# Shaping a nanobody against an NYN domain-containing protein

This site on an NYN domain-containing protein poses a mixed chemical problem: aromatic and aliphatic side chains lie among charged and polar ones, across helices, strands and loops. A binder has to cover the oily patches while finding partners for the polar groups it shields from water.

Target sequence: MNKPKMIVLADIAALKVSCVGFQQIIKNLETKFDVVSCKFYGYVAKRNRDYNEYIAANGFETSLPSASRRRNKLDSRQVIDSADVAAVGKIDAVGLIVGEGDILPVVNMFSSKGIDTYDININEGKYTYAYTGFIAVPISALREGYAAPPTRKSQTSVAPKKAPKPVVQPVKKPENPYVAEAKKILDASDLMNKYRR

Starting nanobody: EVQLVESGGGLVQPGGSLRLSCVGSGRTLSGYAIGWYRQAPGQEPEFLARIILKDYTNYADSVKGRFTISRDLAKSTVYLQMDYLKPEDTAVYYCNAKPYYDFDSAWGQGTQVTVSS

Structure prediction before any mutation:
Amino acid sequence: MNKPKMIVLADIAALKVSCVGFQQIIKNLETKFDVVSCKFYGYVAKRNRDYNEYIAANGFETSLPSASRRRNKLDSRQVIDSADVAAVGKIDAVGLIVGEGDILPVVNMFSSKGIDTYDININEGKYTYAYTGFIAVPISALREGYAAPPTRKSQTSVAPKKAPKPVVQPVKKPENPYVAEAKKILDASDLMNKYRR
Amino acid sequence: EVQLVESGGGLVQPGGSLRLSCVGSGRTLSGYAIGWYRQAPGQEPEFLARIILKDYTNYADSVKGRFTISRDLAKSTVYLQMDYLKPEDTAVYYCNAKPYYDFDSAWGQGTQVTVSS
Repeated sequence: MNKPKMIVLADIAALKVSCVGFQQIIKNLETKFDVVSCKFYGYVAKRNRDYNEYIAANGFETSLPSASRRRNKLDSRQVIDSADVAAVGKIDAVGLIVGEGDILPVVNMFSSKGIDTYDININEGKYTYAYTGFIAVPISALREGYAAPPTRKSQTSVAPKKAPKPVVQPVKKPENPYVAEAKKILDASDLMNKYRR
Repeated sequence: EVQLVESGGGLVQPGGSLRLSCVGSGRTLSGYAIGWYRQAPGQEPEFLARIILKDYTNYADSVKGRFTISRDLAKSTVYLQMDYLKPEDTAVYYCNAKPYYDFDSAWGQGTQVTVSS
């Protein structure tokens, strides 16, 4: 059984996660997803030296911060790339680390195509409610000297205050019958499998 | 762990309506993104609709305007109202629950919908 395929689009100027911290996030994601690619926004080789070998070794794409960008706002290159990713249609999920701004059109675009969306951040934000899920980043994953953002982002109380705690940790993930059926159909047509999750 | 059971499928004439139910057991569905999917023989699985926090919904373009997702959290049930059904809607329909703070999904076993005169 193949894990659902995920791409991660990460604005590391918006969330100042260390490379070690980022790799821990990816390791956690890989318990459930096949993370097939990462792209980094707000990457500057002199400022993000800890990422340099990791990016080169994996051939990950990068994007410089916009010169007009202020206070970790949403990166327009990330928005444009998100549209390209959604148009290819080869992934089941997207992990997003984004700056401040109206991400809702991007989330809705992925969702309308059946692509699951995961908000990856220290705290839930104004638009987190529209994502499929939220992945909390621990403070230990941040670069040294980074001050944690305020927990009082402009988001008011979201409907499920009773977010489920980390639930039962299954020892082994059972095969999803929907995924198994999709594989059978795709194998019969000699095409690559495509899962919806 | 949540378990899901779909019901409400059956045989219906073209132009008819059906309401599918997805009942969750084990826990309330309030912490889950609930989606409906379908798979016809010889075709890829297809996303139809999703309901998330604050009853935020998304629909695939192919069913927008004909299908409506809703839920009753007190009954741990998510519904898919399907109107103006066509023979092309014939498929096995599945619901899916994804926990908001985790990424393990739970799937129902499916319910058959057949649209034929």

Every structure here was modelled, and every binding verdict is a computed prediction rather than a measurement. Residues are numbered sequentially along each chain, not by an antibody scheme. Each step changed the working design, meaning the best nanobody so far.

## 1. Tyr101 to Asp

The short version for Tyr101 to Asp: much worse predicted binding. In the binder's CDR3 loop, the tyrosine had hydrogen-bonded to target Glu124 and rested against target Phe134. The variant had no reliable pose, plausibly because aspartate removed the ring and brought a negative charge near the glutamate.

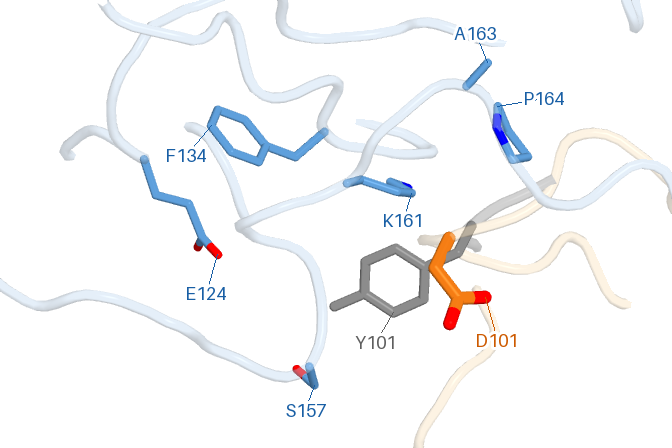
Tyr101 to Asp, with the old side chain gray, the new one orange, and target residues including Glu124 and Phe134 blue. Here and below, any dashes link polar atoms that lie close in one sampled model; a bond that most other predictions lack is treated as absent in the text.

## 2. Tyr101 to Phe

For Tyr101 to Phe, the predicted binding verdict was strongly unfavorable. Phenylalanine kept the ring and lacked only the hydroxyl, yet the binder could not be placed with confidence. This suggested that the hydrogen bond to target Glu124 mattered.

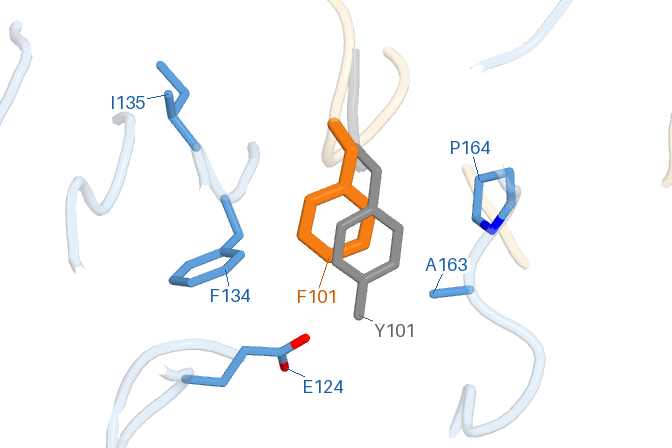
Tyr101 to Phe, overlaid on the earlier pose near target Glu124 and Phe134.

## 3. Tyr100 to Trp

Tyr100 to Trp in CDR3: predicted to be a far poorer binder than the working design. The tyrosine had lain against target Thr128, Thr132, Gly133 and Phe134, hydrogen-bonding to the Thr128 backbone and pairing backbone to backbone with Phe134. No convincing complex emerged with tryptophan, whose double ring may have been too bulky.

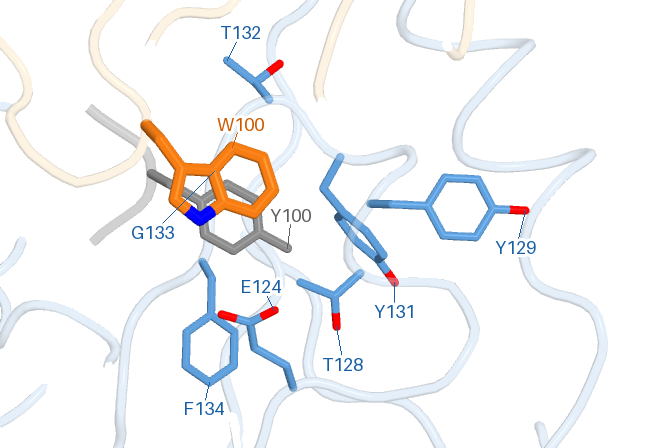
Tyr100 to Trp beside target Thr128, Thr132, Gly133 and Phe134.

## 4. Tyr56 to Ser, Tyr59 to Pro and Tyr100 to Glu

Our model suggested that Tyr56 to Ser, Tyr59 to Pro and Tyr100 to Glu together severely hindered recognition of the target. In CDR2, Tyr56 had hydrogen-bonded to target Asn108 and contacted target Tyr129 and Ala130, while Tyr59 only grazed target Ser112. With three rings removed at once and no dependable pose, no single change could be blamed.

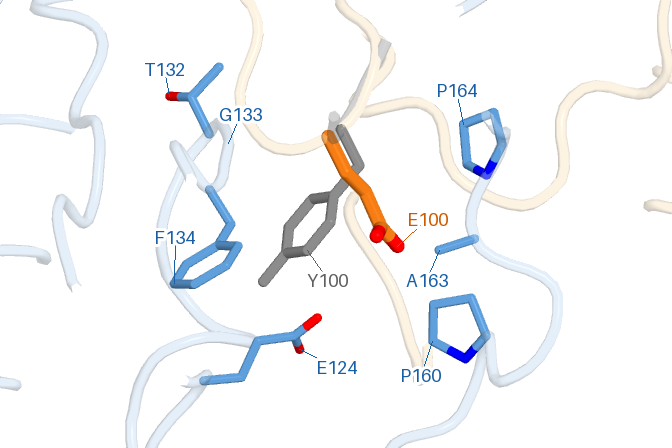
Tyr100 to Glu, overlaid on the earlier pose near target Glu124, Thr132 and Phe134.

## 5. Tyr101 to Val

The Tyr101 to Val variant was predicted to be much less able to bind the target. Its placement was uncertain, but valine has neither a ring for target Phe134 nor a hydroxyl for target Glu124. Together with aspartate and phenylalanine, it pointed to a need for tyrosine's long reach and polar tip.

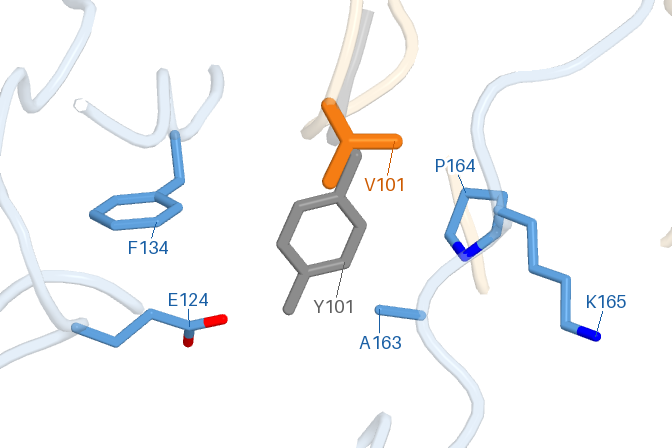
Tyr101 to Val, overlaid on the earlier pose near target Glu124 and Phe134.

## 6. Lys54 to Gly

Lys54 to Gly: a worse binder, by prediction. This CDR2 lysine had leaned on target Tyr129, whereas glycine made no lasting contact and the pose shifted. Either the lost contact or a more flexible loop could have been responsible.

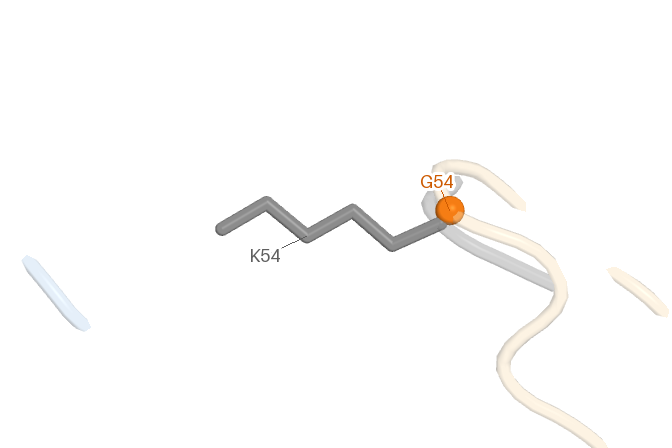
Lys54 to Gly, with the old binder overlaid on the new pose and no target residue close enough to draw.

## 7. Lys98 to Tyr

The short version for Lys98 to Tyr: binding was predicted to be much weaker. The CDR3 lysine had formed a salt bridge with target Asp116 and touched target Thr132. Tyrosine yielded no trustworthy pose, perhaps because a rigid, neutral ring could not replace that charge pairing.

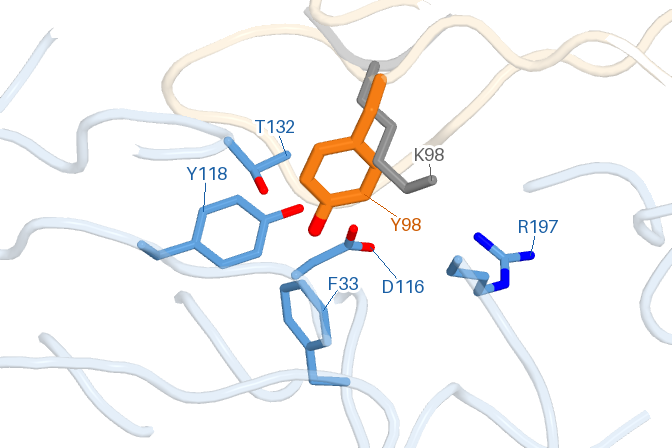
Lys98 to Tyr, overlaid on the earlier pose near target Asp116, Tyr118 and Thr132.

## 8. Phe103 to Leu

For Phe103 to Leu, the predicted binding verdict was favorable. This CDR3 residue had nestled against target Asn28, Lys32, Phe33, Tyr118 and Ile135. Leucine kept those neighbors and added target Leu29 as the pose shifted. A smaller, branched side chain may have fitted this largely hydrophobic patch more closely than a flat ring. Leu103 entered the working design.

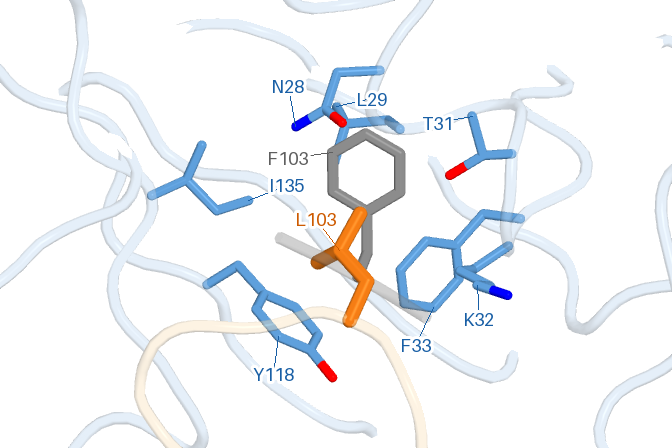
Phe103 to Leu among target Asn28, Leu29, Lys32, Phe33, Tyr118 and Ile135.

## 9. Arg50 to Val

Arg50 to Val in CDR2: expected to be a far poorer binder than the working design. Arginine had supplied the other salt bridge to target Asp116, and short, uncharged valine left the complex unresolved. As with binder Lys98, the result suggested that this aspartate needed positive partners.

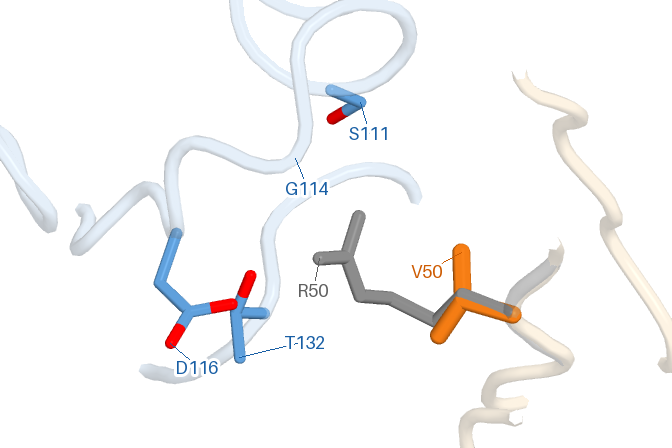
Arg50 to Val, overlaid on the earlier pose near target Ser111 and Asp116.

## 10. Tyr100 to Phe

Our model suggested that Tyr100 to Phe enhanced recognition of the target. The hydrogen bond to target Thr128 disappeared and the pose shifted, but the packing and the backbone pairing with target Phe134 survived. The ring apparently mattered more than its hydroxyl, though the contacts did not explain the gain. Phe100 was carried forward alongside Leu103.

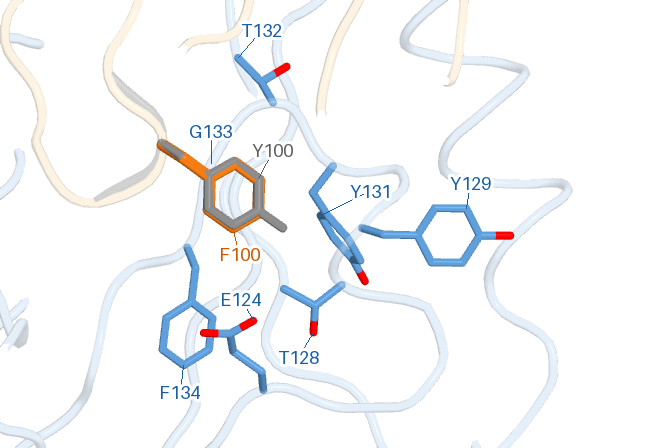
Tyr100 to Phe beside target Thr128, Thr132, Gly133 and Phe134.

## 11. Lys54 to Gln

The Lys54 to Gln variant was expected to be about as able to bind as the working design. Like glycine, glutamine lost steady contact with target Tyr129, so that loss alone probably did not explain glycine's penalty. Loop flexibility remained a possible cause. Lys54 stayed.

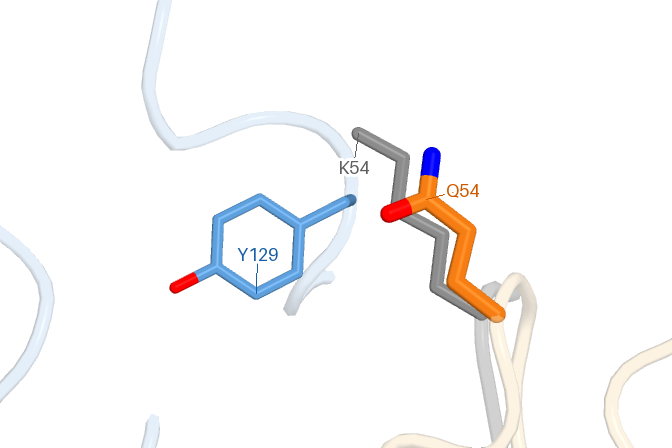
Lys54 to Gln near target Tyr129.

## 12. Phe100 to Leu, Tyr101 to Phe and Asp104 to Glu

Phe100 to Leu, Tyr101 to Phe and Asp104 to Glu: a much worse binder, as computed. These CDR3 changes removed a ring, deleted the hydroxyl serving target Glu124, and lengthened the acid paired with target Lys32. No reliable pose resulted. Tyr101 to Phe had been damaging alone, so the other two could not be judged.

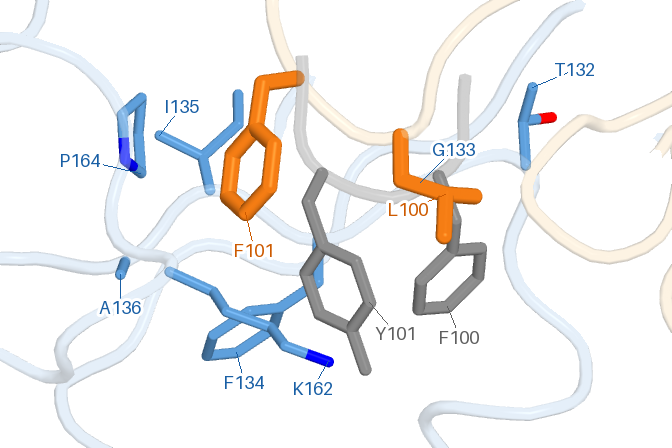
Phe100 to Leu and Tyr101 to Phe, overlaid on the earlier pose near target Thr132, Gly133 and Phe134.

## 13. Leu53 to Ile

The short version for Leu53 to Ile: no real change in predicted binding. The CDR2 leucine had rested on target Tyr129, which isoleucine only brushed, suggesting that close packing here was not essential. Leu53 was retained.

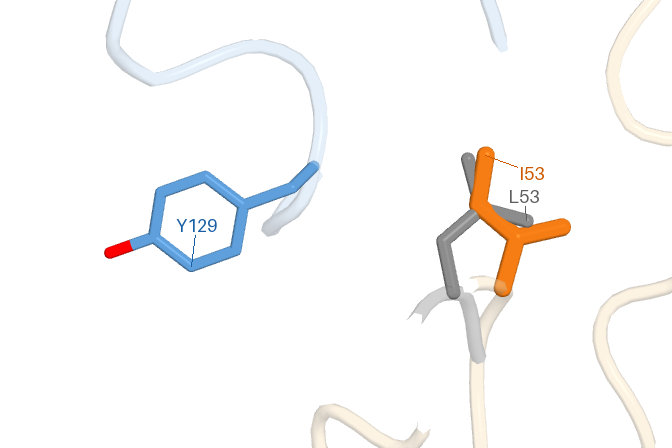
Leu53 to Ile near target Tyr129.

## 14. Ala33 to Glu, Tyr56 to Phe and Tyr101 to Phe

For Ala33 to Glu, Tyr56 to Phe and Tyr101 to Phe, the predicted verdict was strongly unfavorable. The changes added a charge in CDR1 near target Thr132 and removed the hydroxyls that had bonded to target Asn108 and Glu124. The pose was uncertain, and Tyr101 to Phe could again have accounted for the loss by itself.

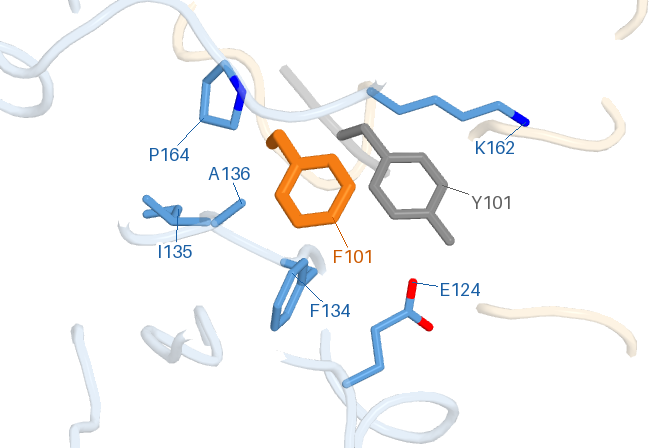
Tyr101 to Phe, overlaid on the earlier pose near target Glu124, Phe134 and Ile135.

## 15. Ala33 to Tyr

Ala33 to Tyr in CDR1: modelled as a far poorer binder than the working design. Alanine had made only glancing contact with target Thr132. Tyrosine gave no credible pose, possibly because there was too little room for a ring.

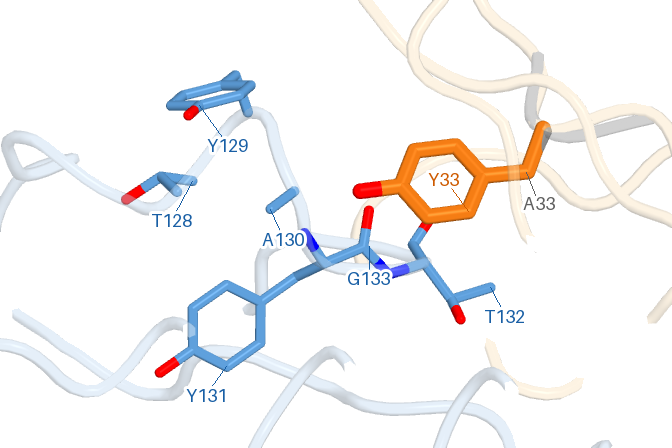
Ala33 to Tyr, overlaid on the earlier pose beside target Thr128 through Gly133.

## 16. Gly31 to Lys, Ile52 to Leu and Asp102 to Gly

Our model suggested that Gly31 to Lys, Ile52 to Leu and Asp102 to Gly together enhanced recognition of the target. Positions 31 in CDR1 and 102 in CDR3 made no consistent target contact before or after. In CDR2, Ile52 had touched target Ala130 and Tyr131, while leucine kept only Ala130.

Elsewhere, binder Arg50 gained packing against target Ser111 and a hydrogen bond to its backbone. Binder Phe100 lost contact with target Thr132, and binder Leu103 with target Ile135. The new bond may have helped, but no one change could be credited. All three were kept.

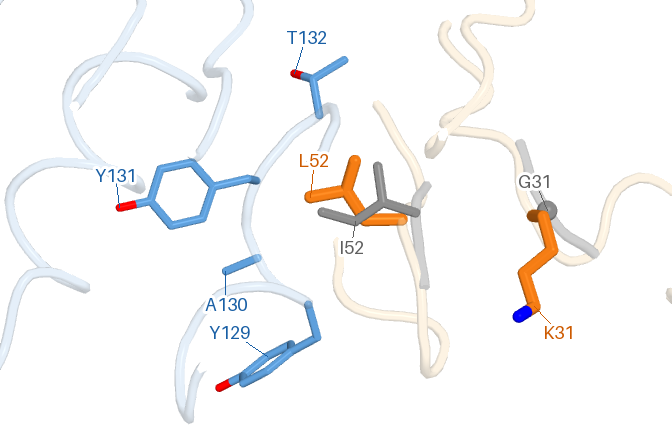
Ile52 to Leu and Gly31 to Lys, with target Tyr129, Ala130, Tyr131 and Thr132.

## The final design and what the target wants

The best design came from step 16 and combined Gly31 to Lys, Ile52 to Leu, Tyr100 to Phe, Asp102 to Gly and Phe103 to Leu. It was predicted to bind far better than the starting nanobody, with a confidently modelled interface.

Final sequence: EVQLVESGGGLVQPGGSLRLSCVGSGRTLSKYAIGWYRQAPGQEPEFLARILLKDYTNYADSVKGRFTISRDLAKSTVYLQMDYLKPEDTAVYYCNAKPFYGLDSAWGQGTQVTVSS

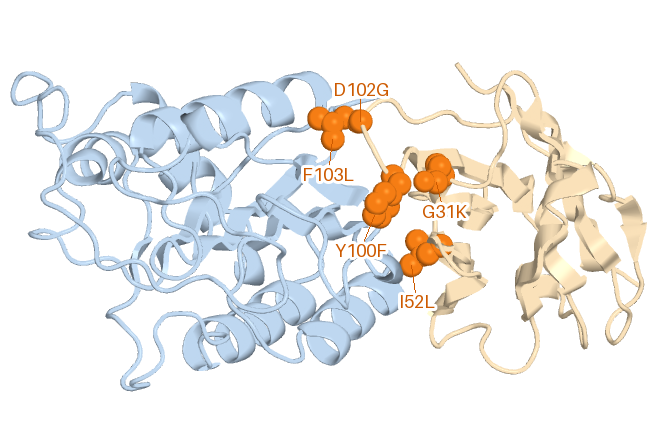
The final complex, with the target pale blue, the binder pale orange, and side chains that differ from the start as orange spheres.

The predictions favor a binder that keeps its polar anchors: positive Arg50 and Lys98 against target Asp116, and Tyr101 with its hydroxyl on target Glu124. Binder Tyr56 and Asp104 also paired with target Asn108 and Lys32, respectively, though neither was changed alone.

Around these anchors, the predictions favor well-sized hydrophobic side chains: phenylalanine at binder position 100, beside target Phe134, and leucine at 103, against target Leu29, Phe33 and Tyr118. Binder position 53 tolerated isoleucine, and 54 tolerated glutamine. The predictions argue against replacing either positive anchor or Tyr101, putting tryptophan at 100 or tyrosine at 33, and introducing glycine at 54.